Student: How does a binder grip a surface that mixes greasy aromatic rings with hydroxyls and charges, covering the former without stranding the latter away from water? The target is the chromosomal replication initiator protein DnaA from Geomicrobium.

Target sequence: METVELWEQTLRAVKTHVSKPSYETWLKVTNVHAIENNTMFIEAPNEFAKDWLADRYETLLSSIVQEITGHPYELTFVVQDTSTKEPIRTAQTSTALDLQLYQQGAEDLLKKQIQLKLNKHLPVEYIADSLEVSLDDVIQLIEQHQLVAEH

Starting binder: RLSAKEEIKQAFTKYFENVVKQIPDILDDDDDDDDDDDDKEEIRMYIEELEDMMDFFGKALEKQNDEDFSELIFRLQNKLYSLTAFLKEILNQ

Here is the predicted structure of the unmutated complex.
Amino acid sequence: METVELWEQTLRAVKTHVSKPSYETWLKVTNVHAIENNTMFIEAPNEFAKDWLADRYETLLSSIVQEITGHPYELTFVVQDTSTKEPIRTAQTSTALDLQLYQQGAEDLLKKQIQLKLNKHLPVEYIADSLEVSLDDVIQLIEQHQLVAEH
Amino acid sequence: RLSAKEEIKQAFTKYFENVVKQIPDILDDDDDDDDDDDDKEEIRMYIEELEDMMDFFGKALEKQNDEDFSELIFRLQNKLYSLTAFLKEILNQ
């Protein structure tokens, strides 16, 4: 079995053992760097992802690889080569402008917009992103004013 | 030019968005008259992963000397706590 196919099978199997957000954020982005001796070297996108994968998912991934191959590979996580990182410094401009819009009676307008979106049964995080306000602020407003869908 | 801080912030922001986008789909499974326990078990899996992540950040804060990095980790841990509390309220109805 080729290395790429082995890792694809491993990721497909792990999908049923973790949440979809965890799979898409931490596991789907991994690749096999190499297999040398009895060790699989798995690329992670950054140093924190490497440490998080090693702390939370190493045992699970190792057991799945052993089930597929019949061999007890040791998994080691490494950070992918940063030479592919572009030196891009991009300012995201939308958030600052939208916060200025909410300064004038922002609580009342924000409550109304939150209420309208709750009536559409939208999740709170989507409401926060749509209004470009922190999730914490939206949650506090919902709790303080007991906003609920009116249907 | 993304610093390690910005990479972590982007990854966790994407993670949070993905968790929130899945909440309506989790609740939608009720339409088949299936057992509510499947929905609650999936929410419990989310909570377990969030709590493990909060514990991981707690260990990172204890060992971190960079004040700016510590502030970022603390803010992300607060977001994790808020989302976890929201999911626990869903479990309790």
């Amino acid at each position: 079995m080729e290395t790429v196919e082995l890792w694809e099978q491993t990721l497909r199997a792990v999908k049923t053992h973790v949440s979809k957000p965890s799979y898409e954020t931490w596991l789907k982005v991994t690749n096999v760097h190499a297999i040398e001796n009895n060790t699989m070297f798995i690329e992670a996108p950054n140093e924190f992802a490497k440490d998080w994968l090693a702390d939370r998912y190493e045992t699970l991934l190792s057991s799945i690889v052993q089930e597929i191959t019949g061999h007890p590979y040791e998994l080691t996580f490494v950070v992918q080569d940063t030479s592919t990182k572009e030196p891009i410094r991009t300012a995201q401009t939308s958030t600052a402008l939208d916060l200025q819009l909410y300064q004038q009676g922002a609580e009342d307008l924000l409550k109304k917009q939150i209420q309208l979106k709750l009536n559409k049964h939208l999740p709170v995080e989507y409401i926060a992103d749509s209004l470009e306000v922190s999730l914490d602020d939206v949650i506090q407003l919902i709790e303080q004013h007991q906003l609920v869908a009116e249907h | 030019r993304l610093s390690a801080k910005e990479e972590i912030k982007q990854a966790f922001t994407k993670y949070f968005e993905n968790v929130v986008k899945q909440i309506p789909d989790i609740l939608d499974d009720d339409d088949d008259d299936d057992d509510d326990d499947d929905d609650k078990e999936e929410i419990r899996m989310y909570i377990e992963e969030l709590e493990d992540m909060m514990d991981f950040f707690g260990k990172a804060l204890e060992k971190q000397n960079d004040e700016d990095f510590s502030e970022l980790i603390f803010r992300l841990q607060n977001k994790l706590y808020s989302l976890t509390a929201f999911l626990k309220e869903i479990l309790n109805q």

Tutor: The starting design uses helices 1 and 2. Its I8, A11, F12, M53 and F56 cover the target's aromatic patch of W26, F48 and W52, while Y15 and V19 rest against target P21. Binder E49 hydrogen-bonds to target S19 and S22, and binder D52 forms a salt bridge with target R56. Every structure and binding verdict here comes from computation, not measurement.

Student: What does Q22M do in the binder's helix 1?

Tutor: It is expected to hurt. Glutamine grazes target K20 and P21, whereas methionine finds no lasting partner and the binder shifts. So small a lost contact hardly explains the result.

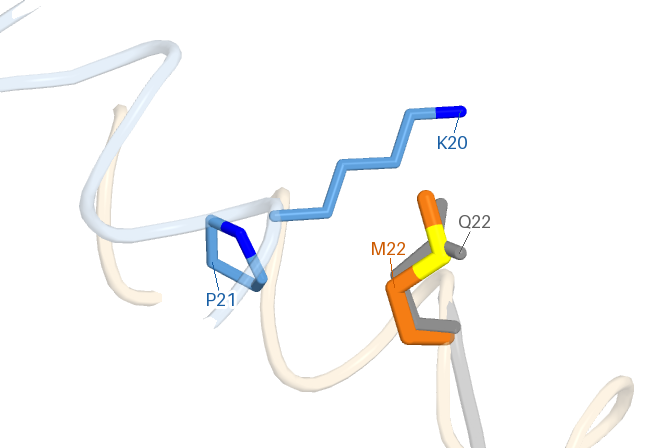
Q22M near target K20 and P21, with the old side chain gray, the new one orange and target residues blue. These views use one predicted model apiece and draw its polar contacts as dashes; the description keeps to bonds found in a majority of the models.

Student: And D52W+F56L, in helix 2?

Tutor: Predicted affinity decreases sharply, and the model cannot place the binder reliably. The starting aspartate pairs with target R56, and the phenylalanine lies across target F48, D51, W52 and D55. Removing a charge and a broad ring together plausibly undermines both contacts, though this variant cannot divide the blame.

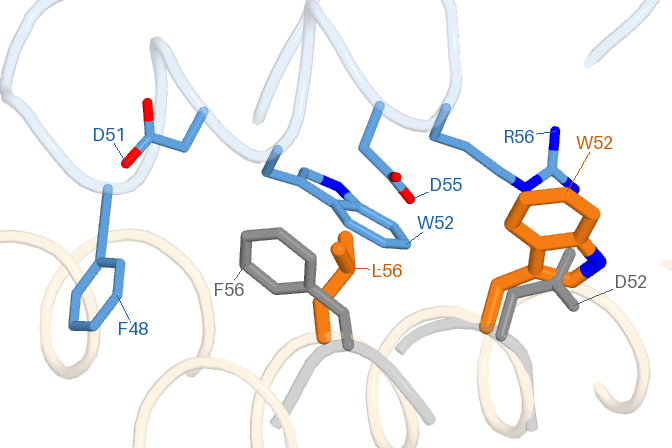
D52W+F56L laid onto the earlier pose, beside target F48, D51, W52, D55 and R56.

Student: How about E7Q+M45V?

Tutor: That variant is less likely to bind, by the model. In helix 1, glutamine settles against target N46, which glutamate only brushes. In helix 2, valine loses methionine's hold on the target's V18 and S19 loop. Short reach may be the problem, but neither replacement is isolated.

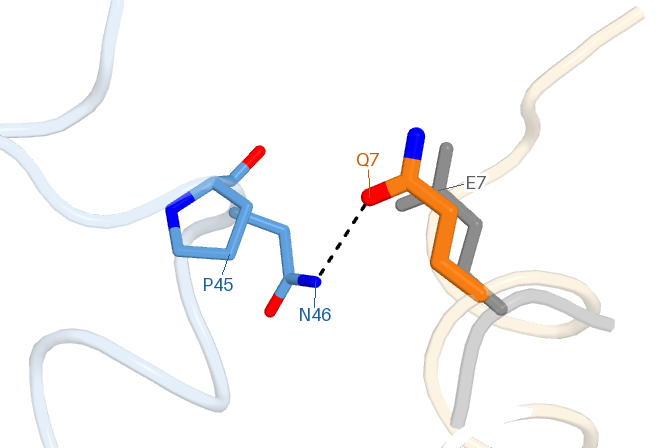
E7Q beside target P45 and N46, with the old binder overlaid on the new pose.

Student: What happens with M53Y?

Tutor: It is expected to hurt badly. Methionine in helix 2 nestles against target W26 and W52. Tyrosine keeps both and adds a hydrogen bond to W26, but the binder moves: its M45 leaves target V18, and its E49 loses the bond to target S19's backbone. The rigid ring probably cannot adapt to this space as a flexible chain does.

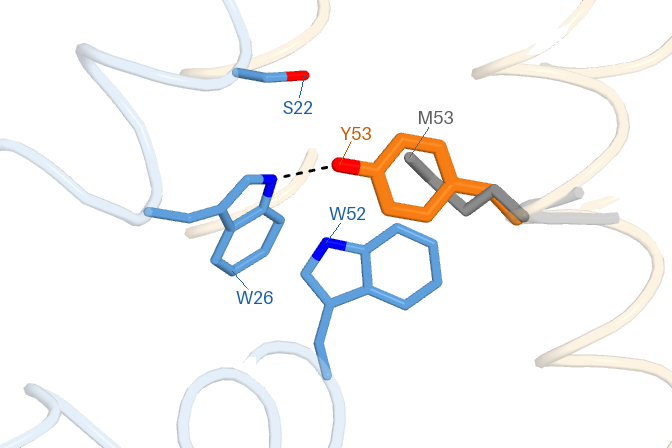
M53Y among target S22, W26 and W52, with the old binder overlaid on the new pose.

Student: What about V20D+D52E?

Tutor: Predicted affinity decreases. Aspartate in helix 1 gives up valine's contact with target E125, perhaps through charge repulsion. Glutamate at 52 still touches target R56 but makes no salt bridge, so keeping a charge does not guarantee its pairing. Binder M53 also slips off target W26. Either replacement could be responsible.

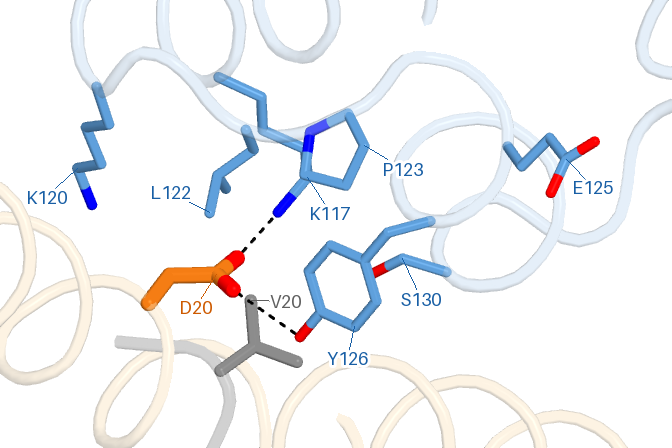
V20D with nearby target residues, including P123, E125 and Y126.

Student: And F56Y?

Tutor: The model makes this variant less likely to bind. Tyrosine retains target F48, W52 and D55 but loses D51 as the binder shifts. Its hydroxyl gains no hydrogen bond to the target, so it may cost room and hydration for no return.

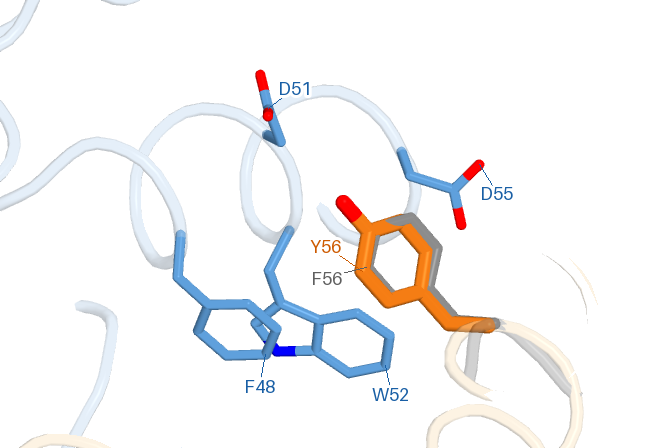
F56Y against target F48, D51, W52 and D55, with the old binder overlaid on the new pose.

Student: What does F56L do alone?

Tutor: It is expected to hurt. Leucine keeps target F48, D51 and W52 but misses D55. Binder D52 picks up target W52, while binder E49 loses its backbone bond to target S19. Phenylalanine apparently spans this patch better than either substitute. The setback is milder than with D52W+F56L, which suggests that D52W adds damage of its own there.

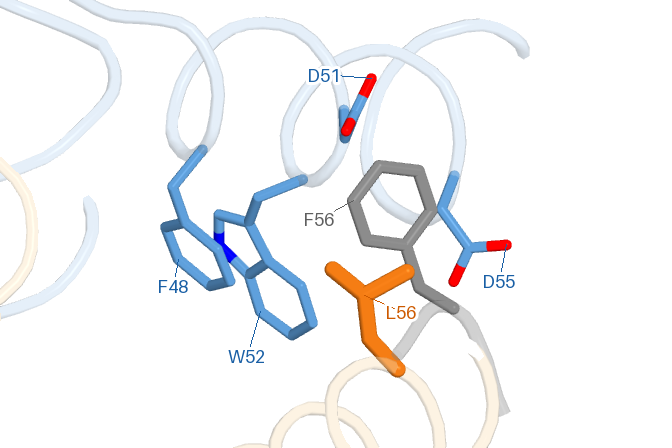
F56L against target F48, D51, W52 and D55.

Student: How does R1H fare?

Tutor: Predicted affinity is about the same. Arginine, in the loop at the binder's tip, only skims target I88, and histidine has no regular partner, so little seems to be at stake.

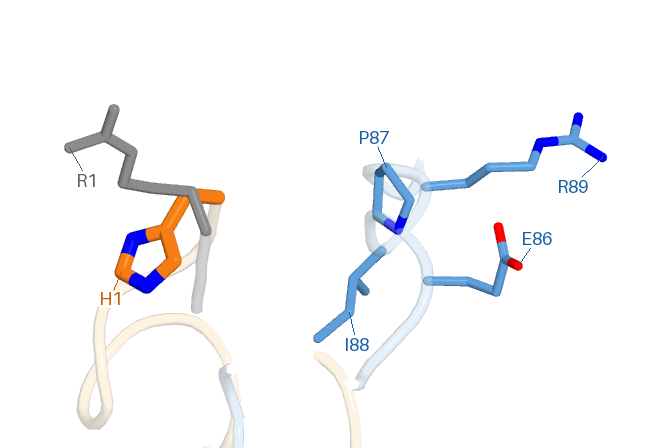
R1H near target E86, P87, I88 and R89.

Student: And E49D, in helix 2?

Tutor: Predicted affinity decreases. Aspartate still hydrogen-bonds to target S19 and S22, and gains a salt bridge to target R56, while binder N18 bonds to target T25. But glutamate's bond to the S19 backbone disappears, probably because aspartate is one carbon shorter. No replacement so far is kept, so the start remains the best design so far.

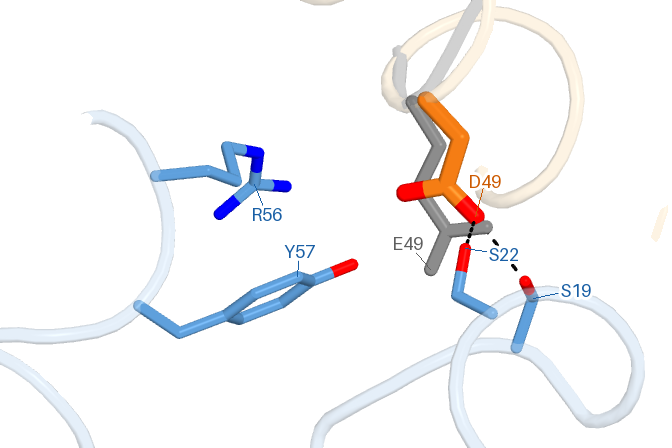
E49D among target S19, S22, R56 and Y57, with the old binder overlaid on the new pose.

Student: What does I8A do in helix 1?

Tutor: It is expected to help, and this variant becomes the best design so far. Alanine touches target F48 just as isoleucine does. With the branched side chain gone, binder A11 also reaches F48, binder K14 meets target T25, and binder E7 bonds to the backbone of target E47. Less bulk seems to let the helix settle more snugly.

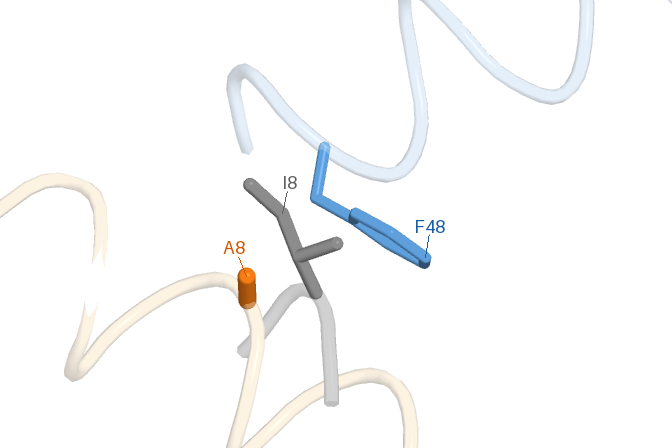
I8A beside target F48.

Student: What about M45L on that background?

Tutor: The variant is more likely to bind, by the model, so M45L joins I8A. Leucine holds target V18 and S19 as methionine does, which valine does not in E7Q+M45V. Binder Y15 gains target S22 and binder F16 gains target Y102, although the new E7 and K14 contacts lapse. Leucine may offer enough reach with less flexibility to surrender.

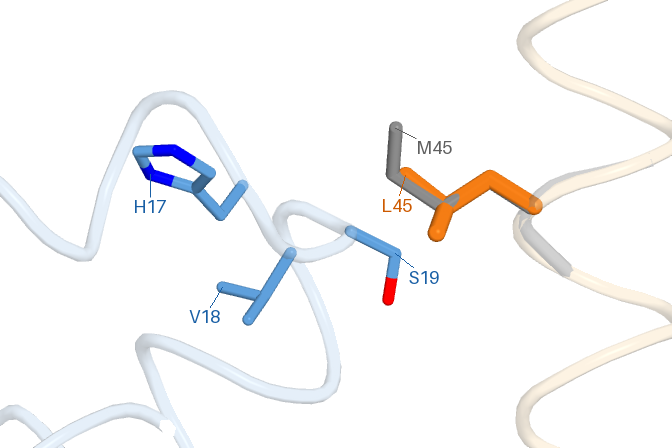
M45L beside target H17, V18 and S19, with the old binder overlaid on the new pose.

Student: And S82G+E89Q, in helix 3?

Tutor: Predicted affinity barely changes, and neither is kept. Serine has only glancing contact with target Q113, S130 and L131, as does glutamate with target L116. Their replacements make no consistent contact, which suggests that both positions are peripheral.

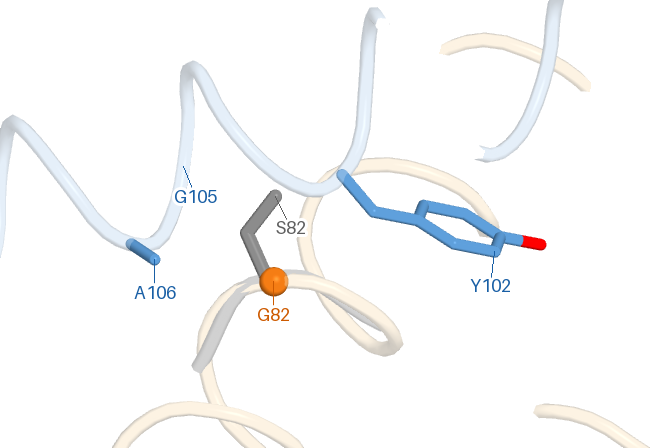
S82G near target Y102, G105 and A106, with the old binder overlaid on the new pose.

Student: How does A4Y+F57M fare?

Tutor: Predicted affinity increases, and both enter the best design so far. In helix 1, alanine makes no lasting contact, but tyrosine lies against target E47, F48 and D51 and hydrogen-bonds to D51. In helix 2, methionine only grazes target F48, where phenylalanine sits firmly. Binder E7 gains target N46 and regains the E47 backbone bond, while binder Y15 loses target S22. Tyrosine's ring and hydroxyl suit this mixed edge, but the credit belongs to the pair.

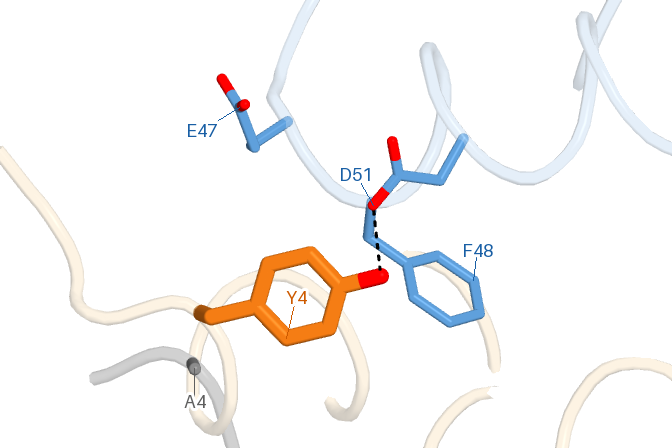
A4Y beside target E47, F48 and D51.

Student: What about F86L, in helix 3?

Tutor: It is expected to make little difference and is not kept. Phenylalanine rests on target L109, while leucine hardly reaches it, so this contact probably contributes little.

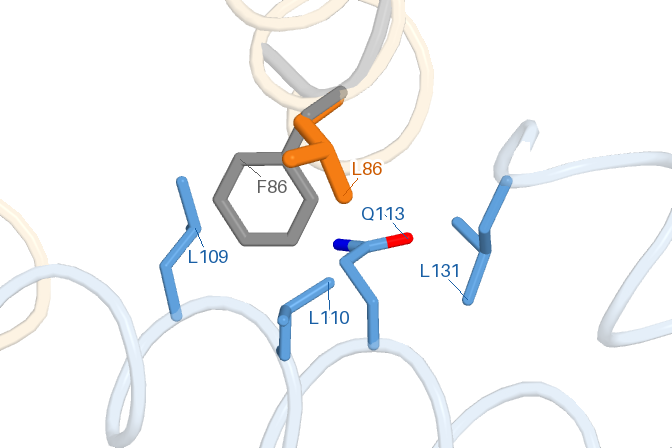
F86L near target L109, L110, Q113 and L131, with the old binder overlaid on the new pose.

Student: And V19A+E89D?

Tutor: That variant is far less likely to bind, by the model. Alanine in helix 1 still touches target P21, and neither acid at 89 engages the target. Binder F12 gains target W26 and F48, and binder Q22 gains target K20, but binder L45 loses target S19. Thinner cover over the proline might matter, though the contacts do not explain so large a drop or single out either replacement.

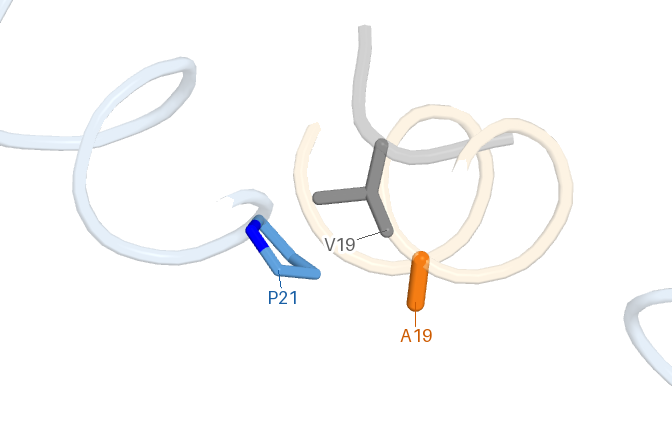
V19A beside target P21.

Student: What does K14A do in helix 1?

Tutor: Predicted affinity holds about steady, so lysine stays. Both side chains merely brush target T25, and the charge appears dispensable.

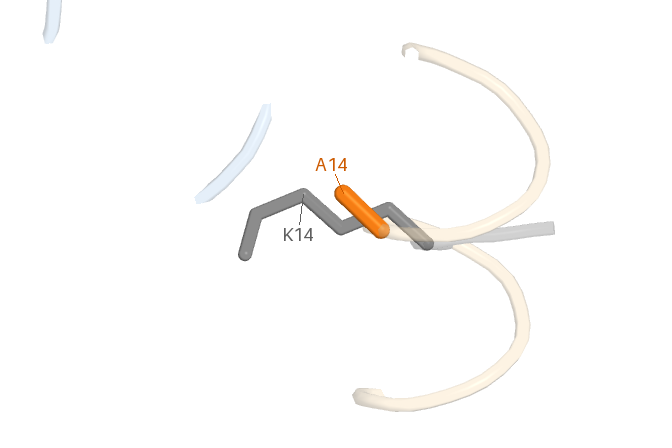
K14A, with no target residue close enough to be drawn.

Student: How about A11D+F86Y?

Tutor: The pair is expected neither to help nor to hurt, and is not kept. Aspartate preserves alanine's contacts with target W26 and F48 and adds a hydrogen bond to target N46. Tyrosine extends from target L109 to K112, Q113 and L116. Binder E7 bonds to target F48's backbone and binder Y15 regains target S22, but binder N18 loses its bond to target T25. Burying a charge beside aromatic rings may offset the gains.

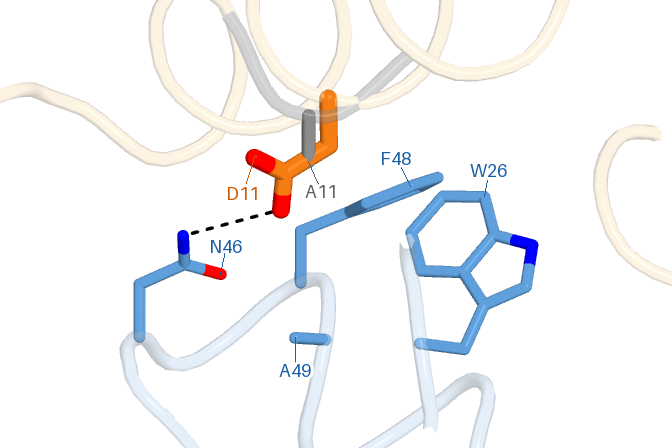
A11D among target W26, N46, F48 and A49.

Student: Which design comes out best overall?

Tutor: The one carrying A4Y+I8A+M45L+F57M. It has a confidently modelled interface and is predicted to bind far better than the start.

Final binder: RLSYKEEAKQAFTKYFENVVKQIPDILDDDDDDDDDDDDKEEIRLYIEELEDMMDFMGKALEKQNDEDFSELIFRLQNKLYSLTAFLKEILNQ

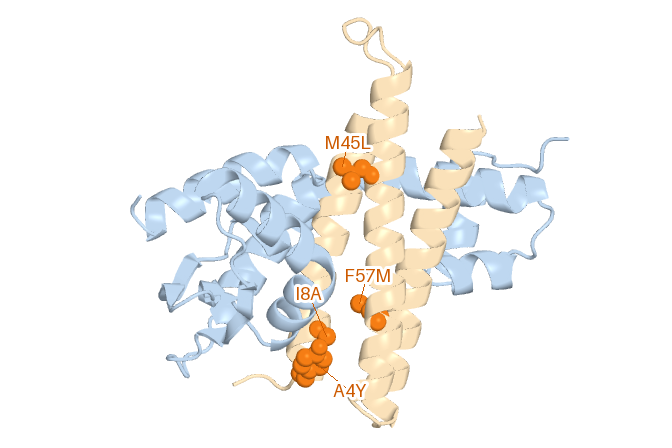
The final complex, with the target pale blue, the binder pale orange and side chains that differ from the start as orange spheres.

Student: So what does this target want from a binder?

Tutor: The predictions favor well-fitted nonpolar cover for the target's W26, F48 and W52: small alanine at binder position 8, flexible methionine at 53 and phenylalanine at 56. At the target's V18 and S19 loop, they favor leucine at 45 and a glutamate at 49 long enough to reach the backbone. On evidence from paired replacements only, they also favor tyrosine at 4 with methionine at 57, valine at 19 over target P21, and aspartate at 52 facing target R56.

They argue against tyrosine at 53, tyrosine or leucine at 56, aspartate at 49 and methionine at 22, while binder positions 1, 14 and 86 appear tolerant. Above all, they discourage adding a polar contact at the expense of the fit over the aromatic patch or the bond to the target's S19 backbone.